Reading a nanobody interface with ParE

A glutamate projects from a helix of ParE, a plasmid stabilization system protein from Azospirillaceae, with another acidic side chain one turn ahead and a leucine one turn behind. This is the surface our nanobody faces. All structures and binding outcomes here are computed predictions rather than experimental measurements.

The target sequence is MPRAFFHPLAEQDLKDITYFIAQDDVDRALAFAEELEAICQKRALFPAAGKACDHLLSGGRCFPYKNYIIYYRSVPKLNAIEILHILHGARDHERIMRDEHYGH

The starting nanobody is QVQLQESGGGLVQAGGSLRLSCAASGFTFSDYSFGWYRQAPGKEREFVAWIFTSGGTFYADSVKGRFTISRDNAKNTVYLQMNSLKPEDTAVYYCARRNPYNPGKDDYWGQGTQVTVSS

Modelled complex:
């Protein structure tokens, strides 16, 4: 069964998103975090369906979900994808990726 | 039949530790997220900790760094390790299960276990 794994940076992104929403409503924050994890597992079933984003992430793909862009790459040896980032669309994604040495 | 059974509560001195367990049955454990909530006398029930199906965790600010939630899918059990306990942690602790695709509708709660932290 294809699956998604979360890179530590994507885990931190998810925690940051959850914490931000939880300041207003913990139950809504938990539900949204579950929703984000579920959409990532759905993407693992169709790893080639995401948009190629080589400019930002060498060999990577991305897809939008609500106000976020989810970045990932295929891990064929494990029949999986690795989620690298979950970033709000308004953030400077190019700077974030370069600072973390993705796409070099 | 869905069942959640908490255990491990008790009386402990401030600074001490306890480990709560939540044994689950009647469903496919690995398909669900779980959490701990607590309720002190005269107060509303409050969120403590959450563990997702992925194994990721999330904590209330009041317990972050002191409490650790974990799960053992082989034993169908969720744990809450509580360290550096304070009198304000005194409450009945409830285990909860949520279905991420139908939140609120299929939530289940245990009967609770009392934790009393003396000063």
């Amino acid at each position: 069964m294809p699956r998604a794994f979360f890179h530590p940076l994507a885990e931190q992104d998810l925690k940051d998103i959850t914490y931000f929403i939880a300041q207003d409503d913990v139950d809504r924050a938990l539900a949204f975090a579950e929703e984000l994890e579920a959409i990532c597992q759905k993407r693992a079933l169709f790893p080639a369906a995401g948009k190629a984003c080589d400019h930002l992430l060498s060999g990577g793909r991305c897809f939008p979900y609500k106000n976020y862009i989810i970045y990932y790459r295929s891990v064929p040896k494990l029949n999986a994808i690795e989620i690298l980032h979950i970033l709000h669309g308004a953030r400077d994604h190019e700077r974030i990726m370069r600072d973390e040495h993705y796409g070099h | 039949q869905v069942q959640l059974q908490e255990s491990g509560g008790g009386l402990v001195q401030a600074g001490g530790s306890l480990r709560l367990s939540c044994a689950a049955s009647g469903f496919t454990f690995s398909d669900y997220s779980f959490g701990w909530y607590r309720q002190a006398p005269g107060k509303e029930r409050e969120f403590v900790a959450w563990i997702f199906t992925s194994g990721g965790t999330f904590y209330a600010d009041s317990v972050k760094g002191r409490f650790t939630i974990s799960r053992d899918n082989a034993k169908n059990t969720v744990y809450l390790q509580m360290n550096s306990l304070k009198p304000e942690d005194t409450a009945v602790y409830y285990c909860a299960r949520r279905n991420p695709y139908n939140p609120g509708k299929d939530d289940y709660w245990g009967q609770g276990t009392q934790v009393t932290v003396s000063s």

Numbering is sequential along each chain, not an antibody scheme. That glutamate, target Glu34, accepts hydrogen bonds from binder Ser33 in the CDR1 loop and Trp50 in CDR2. Binder Tyr37 and Arg98 engage target Asp27, while binder Phe47 covers target Val26 and Leu30. Each mutant is an edit to the incumbent, the best nanobody so far, and is ranked against it.

Threonine 57 to aspartate ranks higher and becomes the incumbent. In CDR2, the threonine only grazes target Lys15, whereas aspartate forms a salt bridge with it, pairing opposite charges. Binder Pro100 also gains contact with target Asp27.

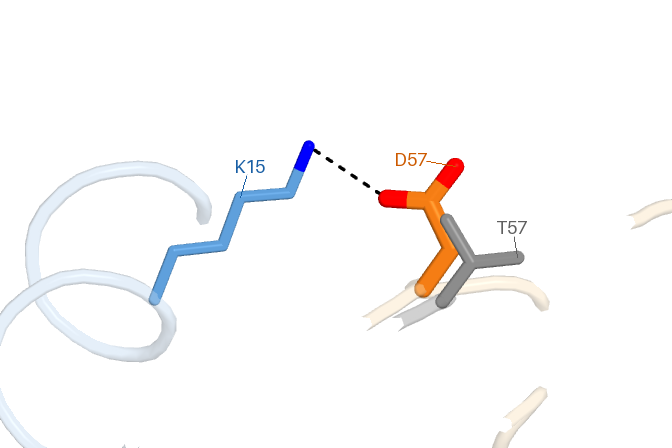
Threonine 57 to aspartate beside target Lys15, with the old side chain gray, the new one orange and target residues blue. Here and below, any dashes link polar atoms that lie close in one sampled model; the discussion ignores those that don't recur across predictions.

Serine 33 to histidine ranks far lower. Serine's small hydroxyl bonds to target Glu34, and a ring may not fit there. The mutant has no reliable pose, so crowding is only an inference.

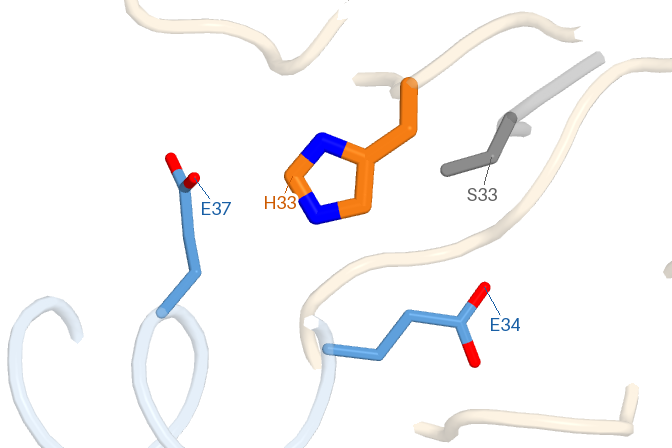
Serine 33 to histidine, with target Glu34 and Glu37.

Phenylalanine 58 to leucine falls far below the incumbent. The CDR2 ring lies against target Thr18, Tyr19 and Ala22. Leucine trades Ala22 for Leu30, the pose shifts, and binder Ser33 loses its bond to target Glu34. The broad ring may help seat the nanobody.

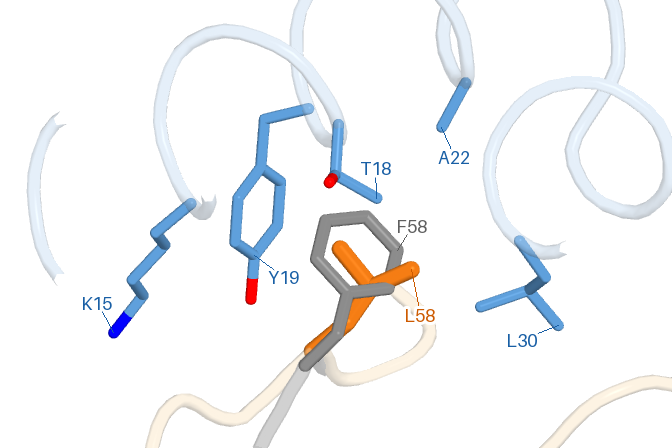
Phenylalanine 58 to leucine, with target Thr18, Tyr19, Ala22 and Leu30.

With phenylalanine 52 to aspartate, the rank is much lower. This CDR2 ring covers target Ala33, Glu34 and Glu37, and the mutant cannot be placed with confidence. Lost packing and repulsion from the glutamates are both plausible causes.

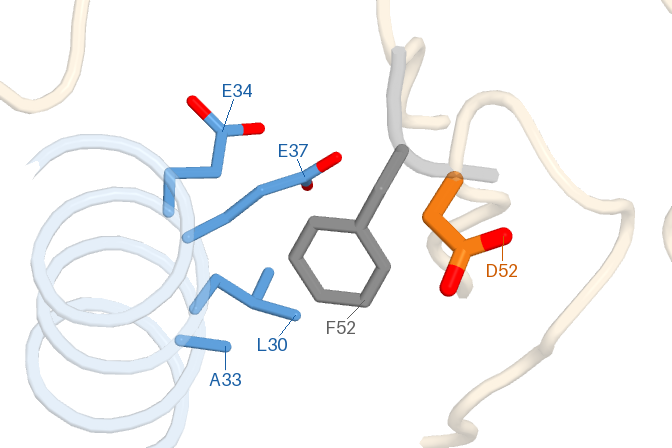
Phenylalanine 52 to aspartate, with target Ala33, Glu34 and Glu37.

Arginine 98 to asparagine also ranks far lower. Arginine reaches from CDR3 to form a salt bridge with target Asp27. Short, neutral asparagine cannot make that bridge, and no dependable pose emerges.

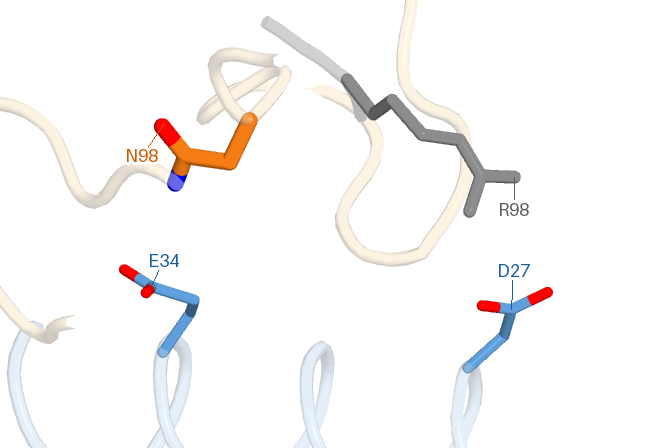
Arginine 98 to asparagine, with target Asp27 and Glu34.

Serine 33 to tyrosine drops far down the ranking. Its pose is uncertain. Tyrosine keeps a hydroxyl, but probably holds it too far out to reproduce serine's bond to target Glu34.

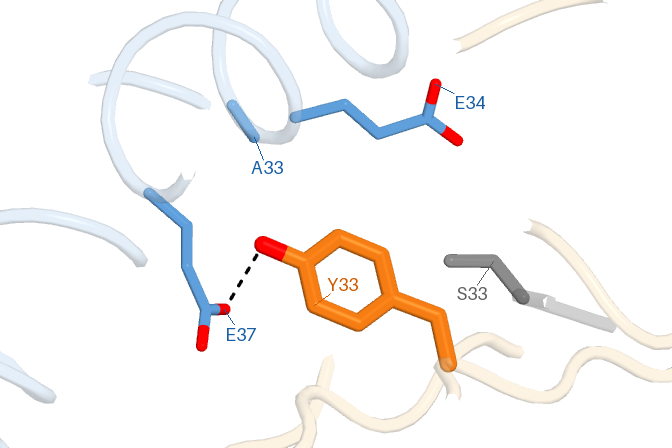
Serine 33 to tyrosine, with target Ala33, Glu34 and Glu37.

Serine 33 to methionine comes out much lower too. Again the placement is unresolved. Methionine is flexible, but it adds bulk and offers target Glu34 no hydrogen bond donor.

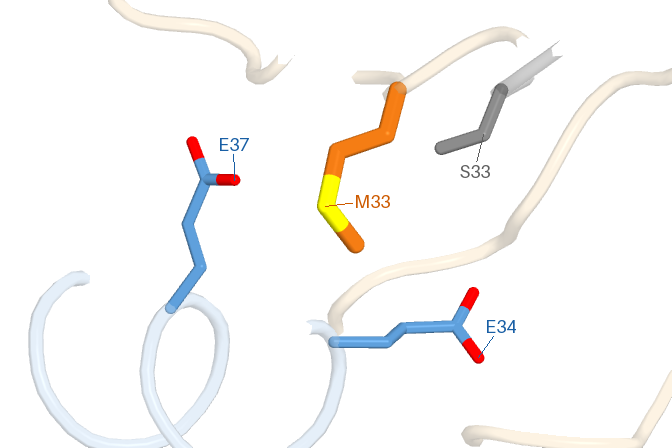
Serine 33 to methionine, with target Glu34 and Glu37.

Arginine 98 to glutamate ranks far lower. Reversing the charge presumably turns attraction to target Asp27 into repulsion, though there is no trustworthy pose to confirm it.

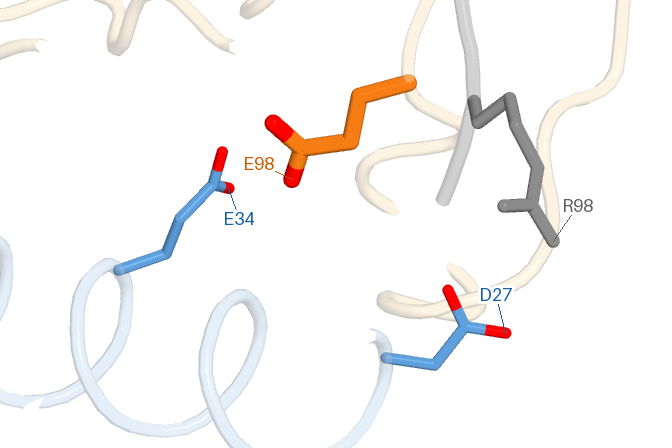
Arginine 98 to glutamate, laid onto the incumbent's pose, with target Asp27 and Glu34.

For serine 33 to arginine, the result is a far lower rank. Arginine forms salt bridges with target Glu34 and Glu37, which looks attractive. However, binder Trp50 loses its bond to Glu34, and binder Phe52 and Ser54 lose their contacts with Glu37. Complementary charge apparently cannot pay for disturbing the neighbours.

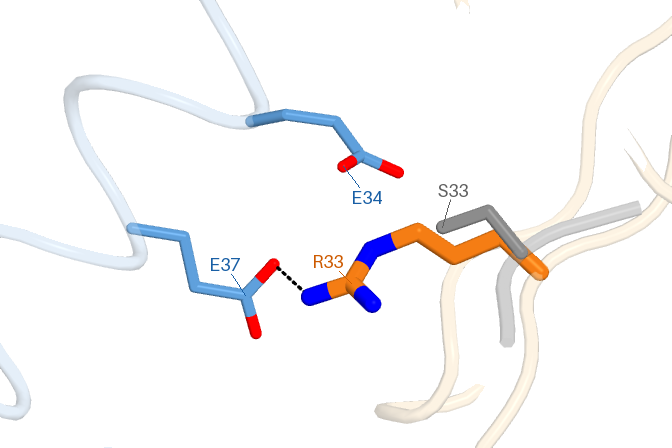
Serine 33 to arginine, with target Glu34 and Glu37.

Proline 100 to lysine ranks lower. In the incumbent, this CDR3 proline rests on target Asp27, Leu30 and Ala31, whereas lysine merely brushes Glu34. New contacts elsewhere, including a bond from binder Thr53 to target Glu37, seem not to make up for the compact, rigid ring.

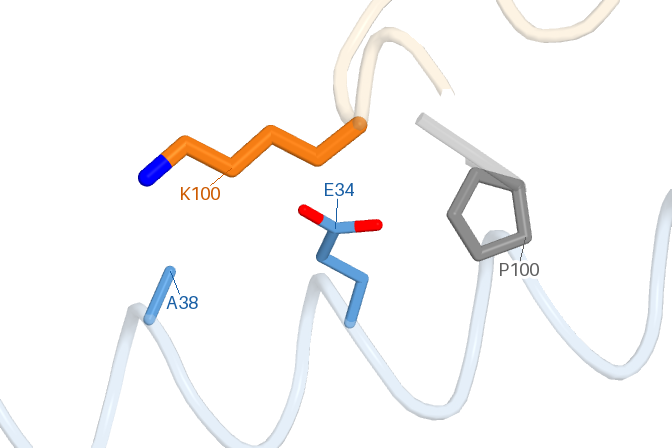
Proline 100 to lysine, with the old binder laid onto the new pose near target Glu34 and Ala38.

Glycine 56 to isoleucine ranks higher and is carried forward with Asp57. Glycine makes no lasting contact from this CDR2 position, but isoleucine nestles against target Phe6, Glu11, Leu14 and Lys15. The likely benefit is burial of nonpolar surface, to which even charged residues contribute their carbon stems. Binder Ser54 now touches Phe6 as well.

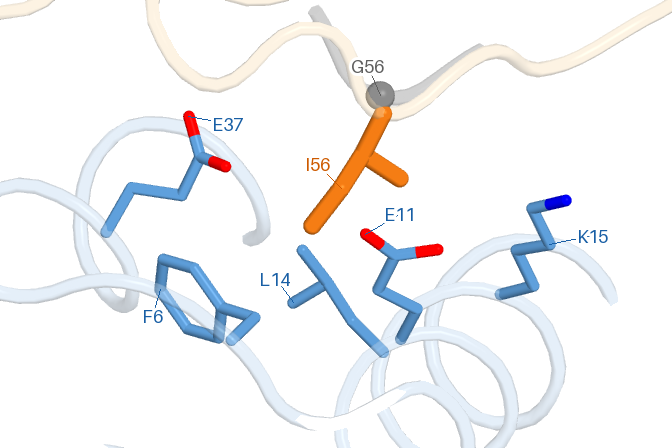
Glycine 56 to isoleucine, with target Phe6, Glu11, Leu14 and Lys15.

Serine 54 to glycine places lower than this new incumbent. Removing the CDR2 side chain removes both its hydrogen bond to target Glu37 and its contact with target Phe6, which probably explains the loss.

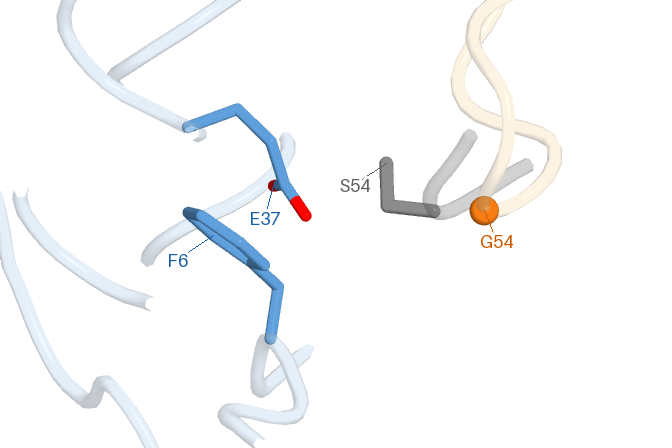
Serine 54 to glycine, with target Phe6 and Glu37.

Phenylalanine 58 to leucine, now alongside Ile56, ranks lower. Leucine keeps the contacts with target Thr18 and Tyr19 and adds Lys15, so the contacts alone do not explain the drop. A flat ring may simply fit this helix better.

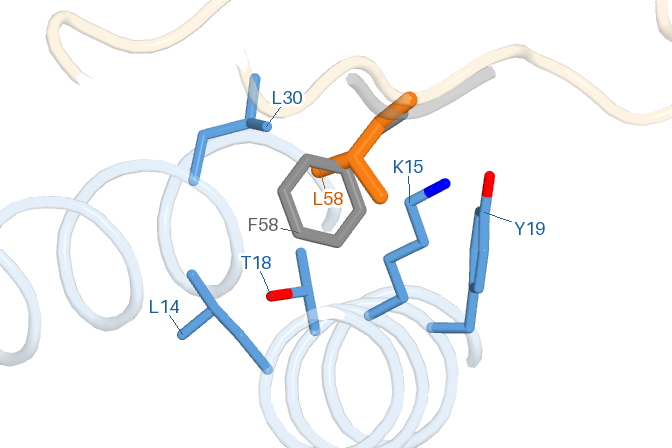
Phenylalanine 58 to leucine, with target Lys15, Thr18 and Tyr19.

Asparagine 99 to arginine leaves the rank about level and is not kept. The CDR3 asparagine hardly reaches target Glu34, and arginine finds no stable partner. Positive charge seems to add little merely by being near an acidic surface.

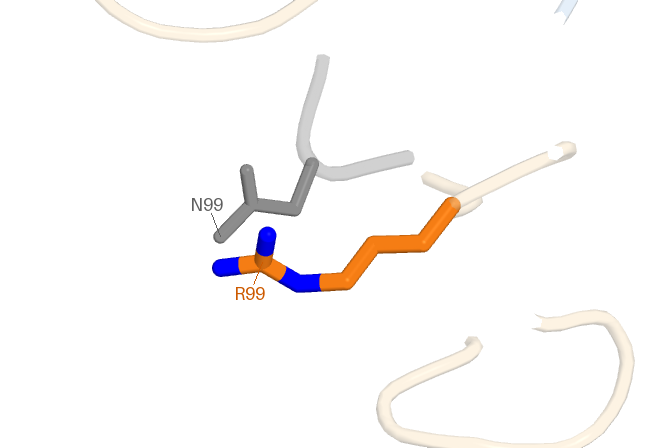
Asparagine 99 to arginine, with the old binder laid onto the new pose and no target residue close enough to draw.

Isoleucine 56 to aspartate sends the rank far lower. The fit against target Phe6, Glu11, Leu14 and Lys15 gives way to an uncertain pose. A carboxylate is costly to bury and may also repel Glu11.

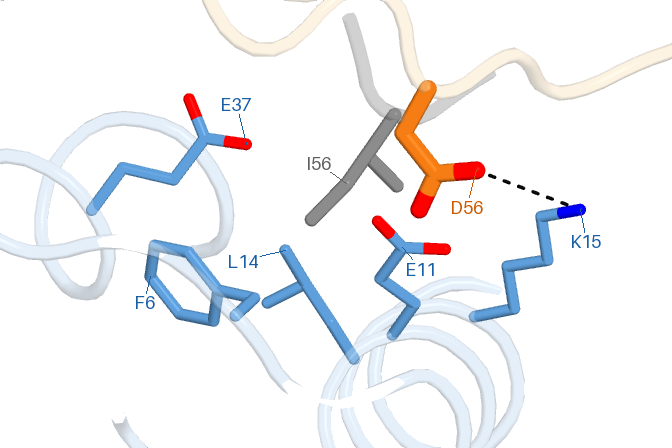
Isoleucine 56 to aspartate, with target Phe6, Glu11, Leu14 and Lys15.

Aspartate 106 to proline ranks higher and joins the incumbent. The CDR3 aspartate has no persistent contact, and proline only skims target Asp27, so the effect is probably indirect. Proline may stiffen the loop, and the edit removes a negative charge near Asp27. Elsewhere, binder Phe52 reaches target Leu30, binder Arg98 leans on target Glu34, and binder Asp61 bonds to target Tyr19.

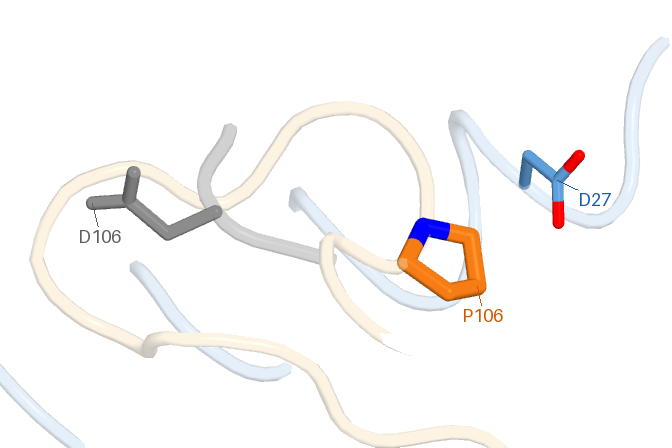
Aspartate 106 to proline, with the old binder laid onto the new pose near target Asp27.

Aspartate 57 to asparagine ranks about the same, so aspartate stays. The salt bridge to target Lys15 dwindles to a glancing contact at no clear cost. This qualifies the earlier gain at this position: either charge was not its main cause, or the bridge matters less in the present design.

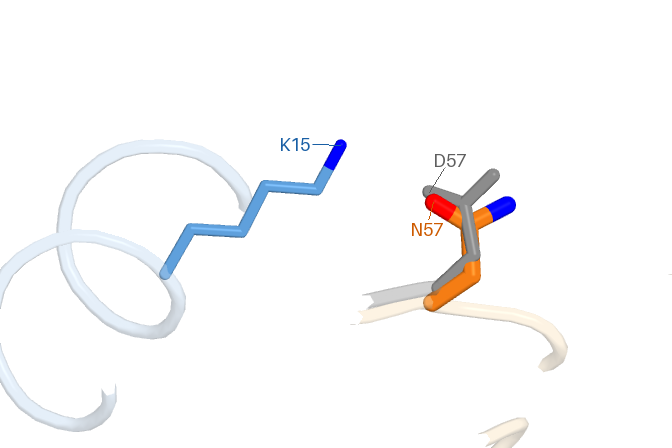
Aspartate 57 to asparagine, with target Lys15.

Serine 33 to histidine, made on the current incumbent, again ranks far lower. This time there is a pose to inspect, and the ring presses on target Glu34 without serine's hydrogen bond. Gains elsewhere do not appear to make this position tolerant of bulk.

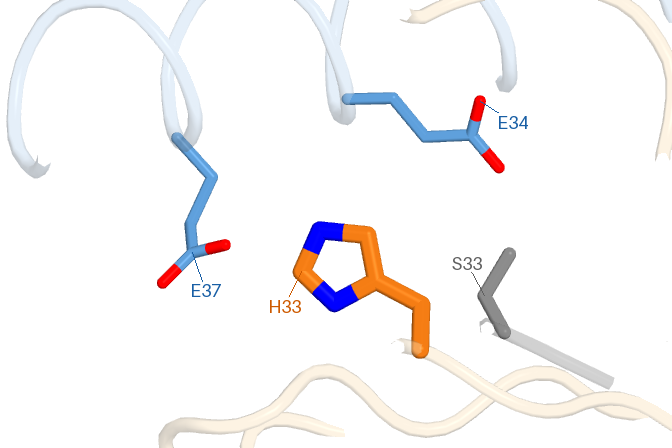
Serine 33 to histidine, with target Glu34 and Glu37.

Arginine 98 to tryptophan ranks lower. Tryptophan still lies against target Glu34 but gives up Leu30 and the salt bridge to Asp27, and binder Tyr37 loses its bond to that aspartate too. Bulk seems a poor substitute for a well-placed charge.

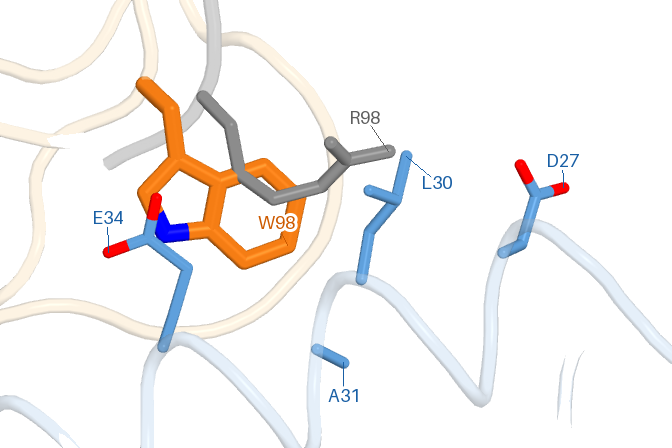
Arginine 98 to tryptophan, with target Asp27, Leu30, Ala31 and Glu34.

The best design overall combines threonine 57 to aspartate, glycine 56 to isoleucine and aspartate 106 to proline. It ranks far higher than the start, and its interface is predicted with confidence.

Its sequence is QVQLQESGGGLVQAGGSLRLSCAASGFTFSDYSFGWYRQAPGKEREFVAWIFTSGIDFYADSVKGRFTISRDNAKNTVYLQMNSLKPEDTAVYYCARRNPYNPGKPDYWGQGTQVTVSS

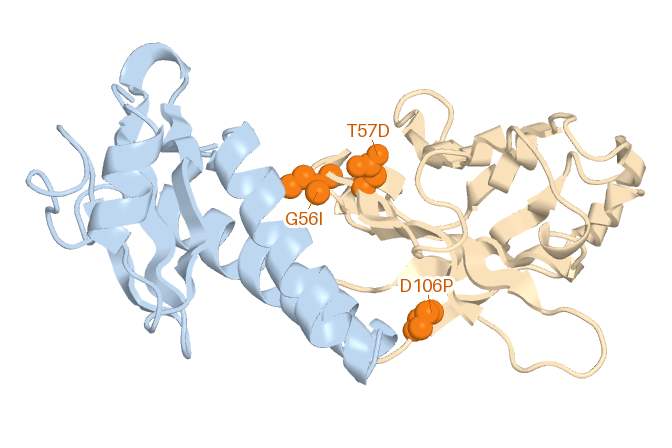
The final complex, with the target pale blue, the binder pale orange and side chains that differ from the start as orange spheres.

What does ParE want from a binder? Along its acidic helix, the predictions favor precisely placed donors: small Ser33 for target Glu34, Ser54 for target Glu37, and long, positive Arg98 for target Asp27. Around these they favor packing from the binder's aromatic Phe52 and Phe58, compact Pro100, and hydrophobic Ile56 against target Phe6 and Leu14. Proline is preferred to aspartate at binder position 106, while 57 takes aspartate or asparagine. Binder Tyr37, Phe47 and Trp50 also sit in the interface, though no mutant tests them.

For predicted binding, avoid enlarging binder residue 33, placing acids at 52, 56 or 98, and giving up the hydroxyl at 54 or the rings at 58 and 100. Against this target, the predictions favor a complementary charge only where it fits without displacing the contacts around it.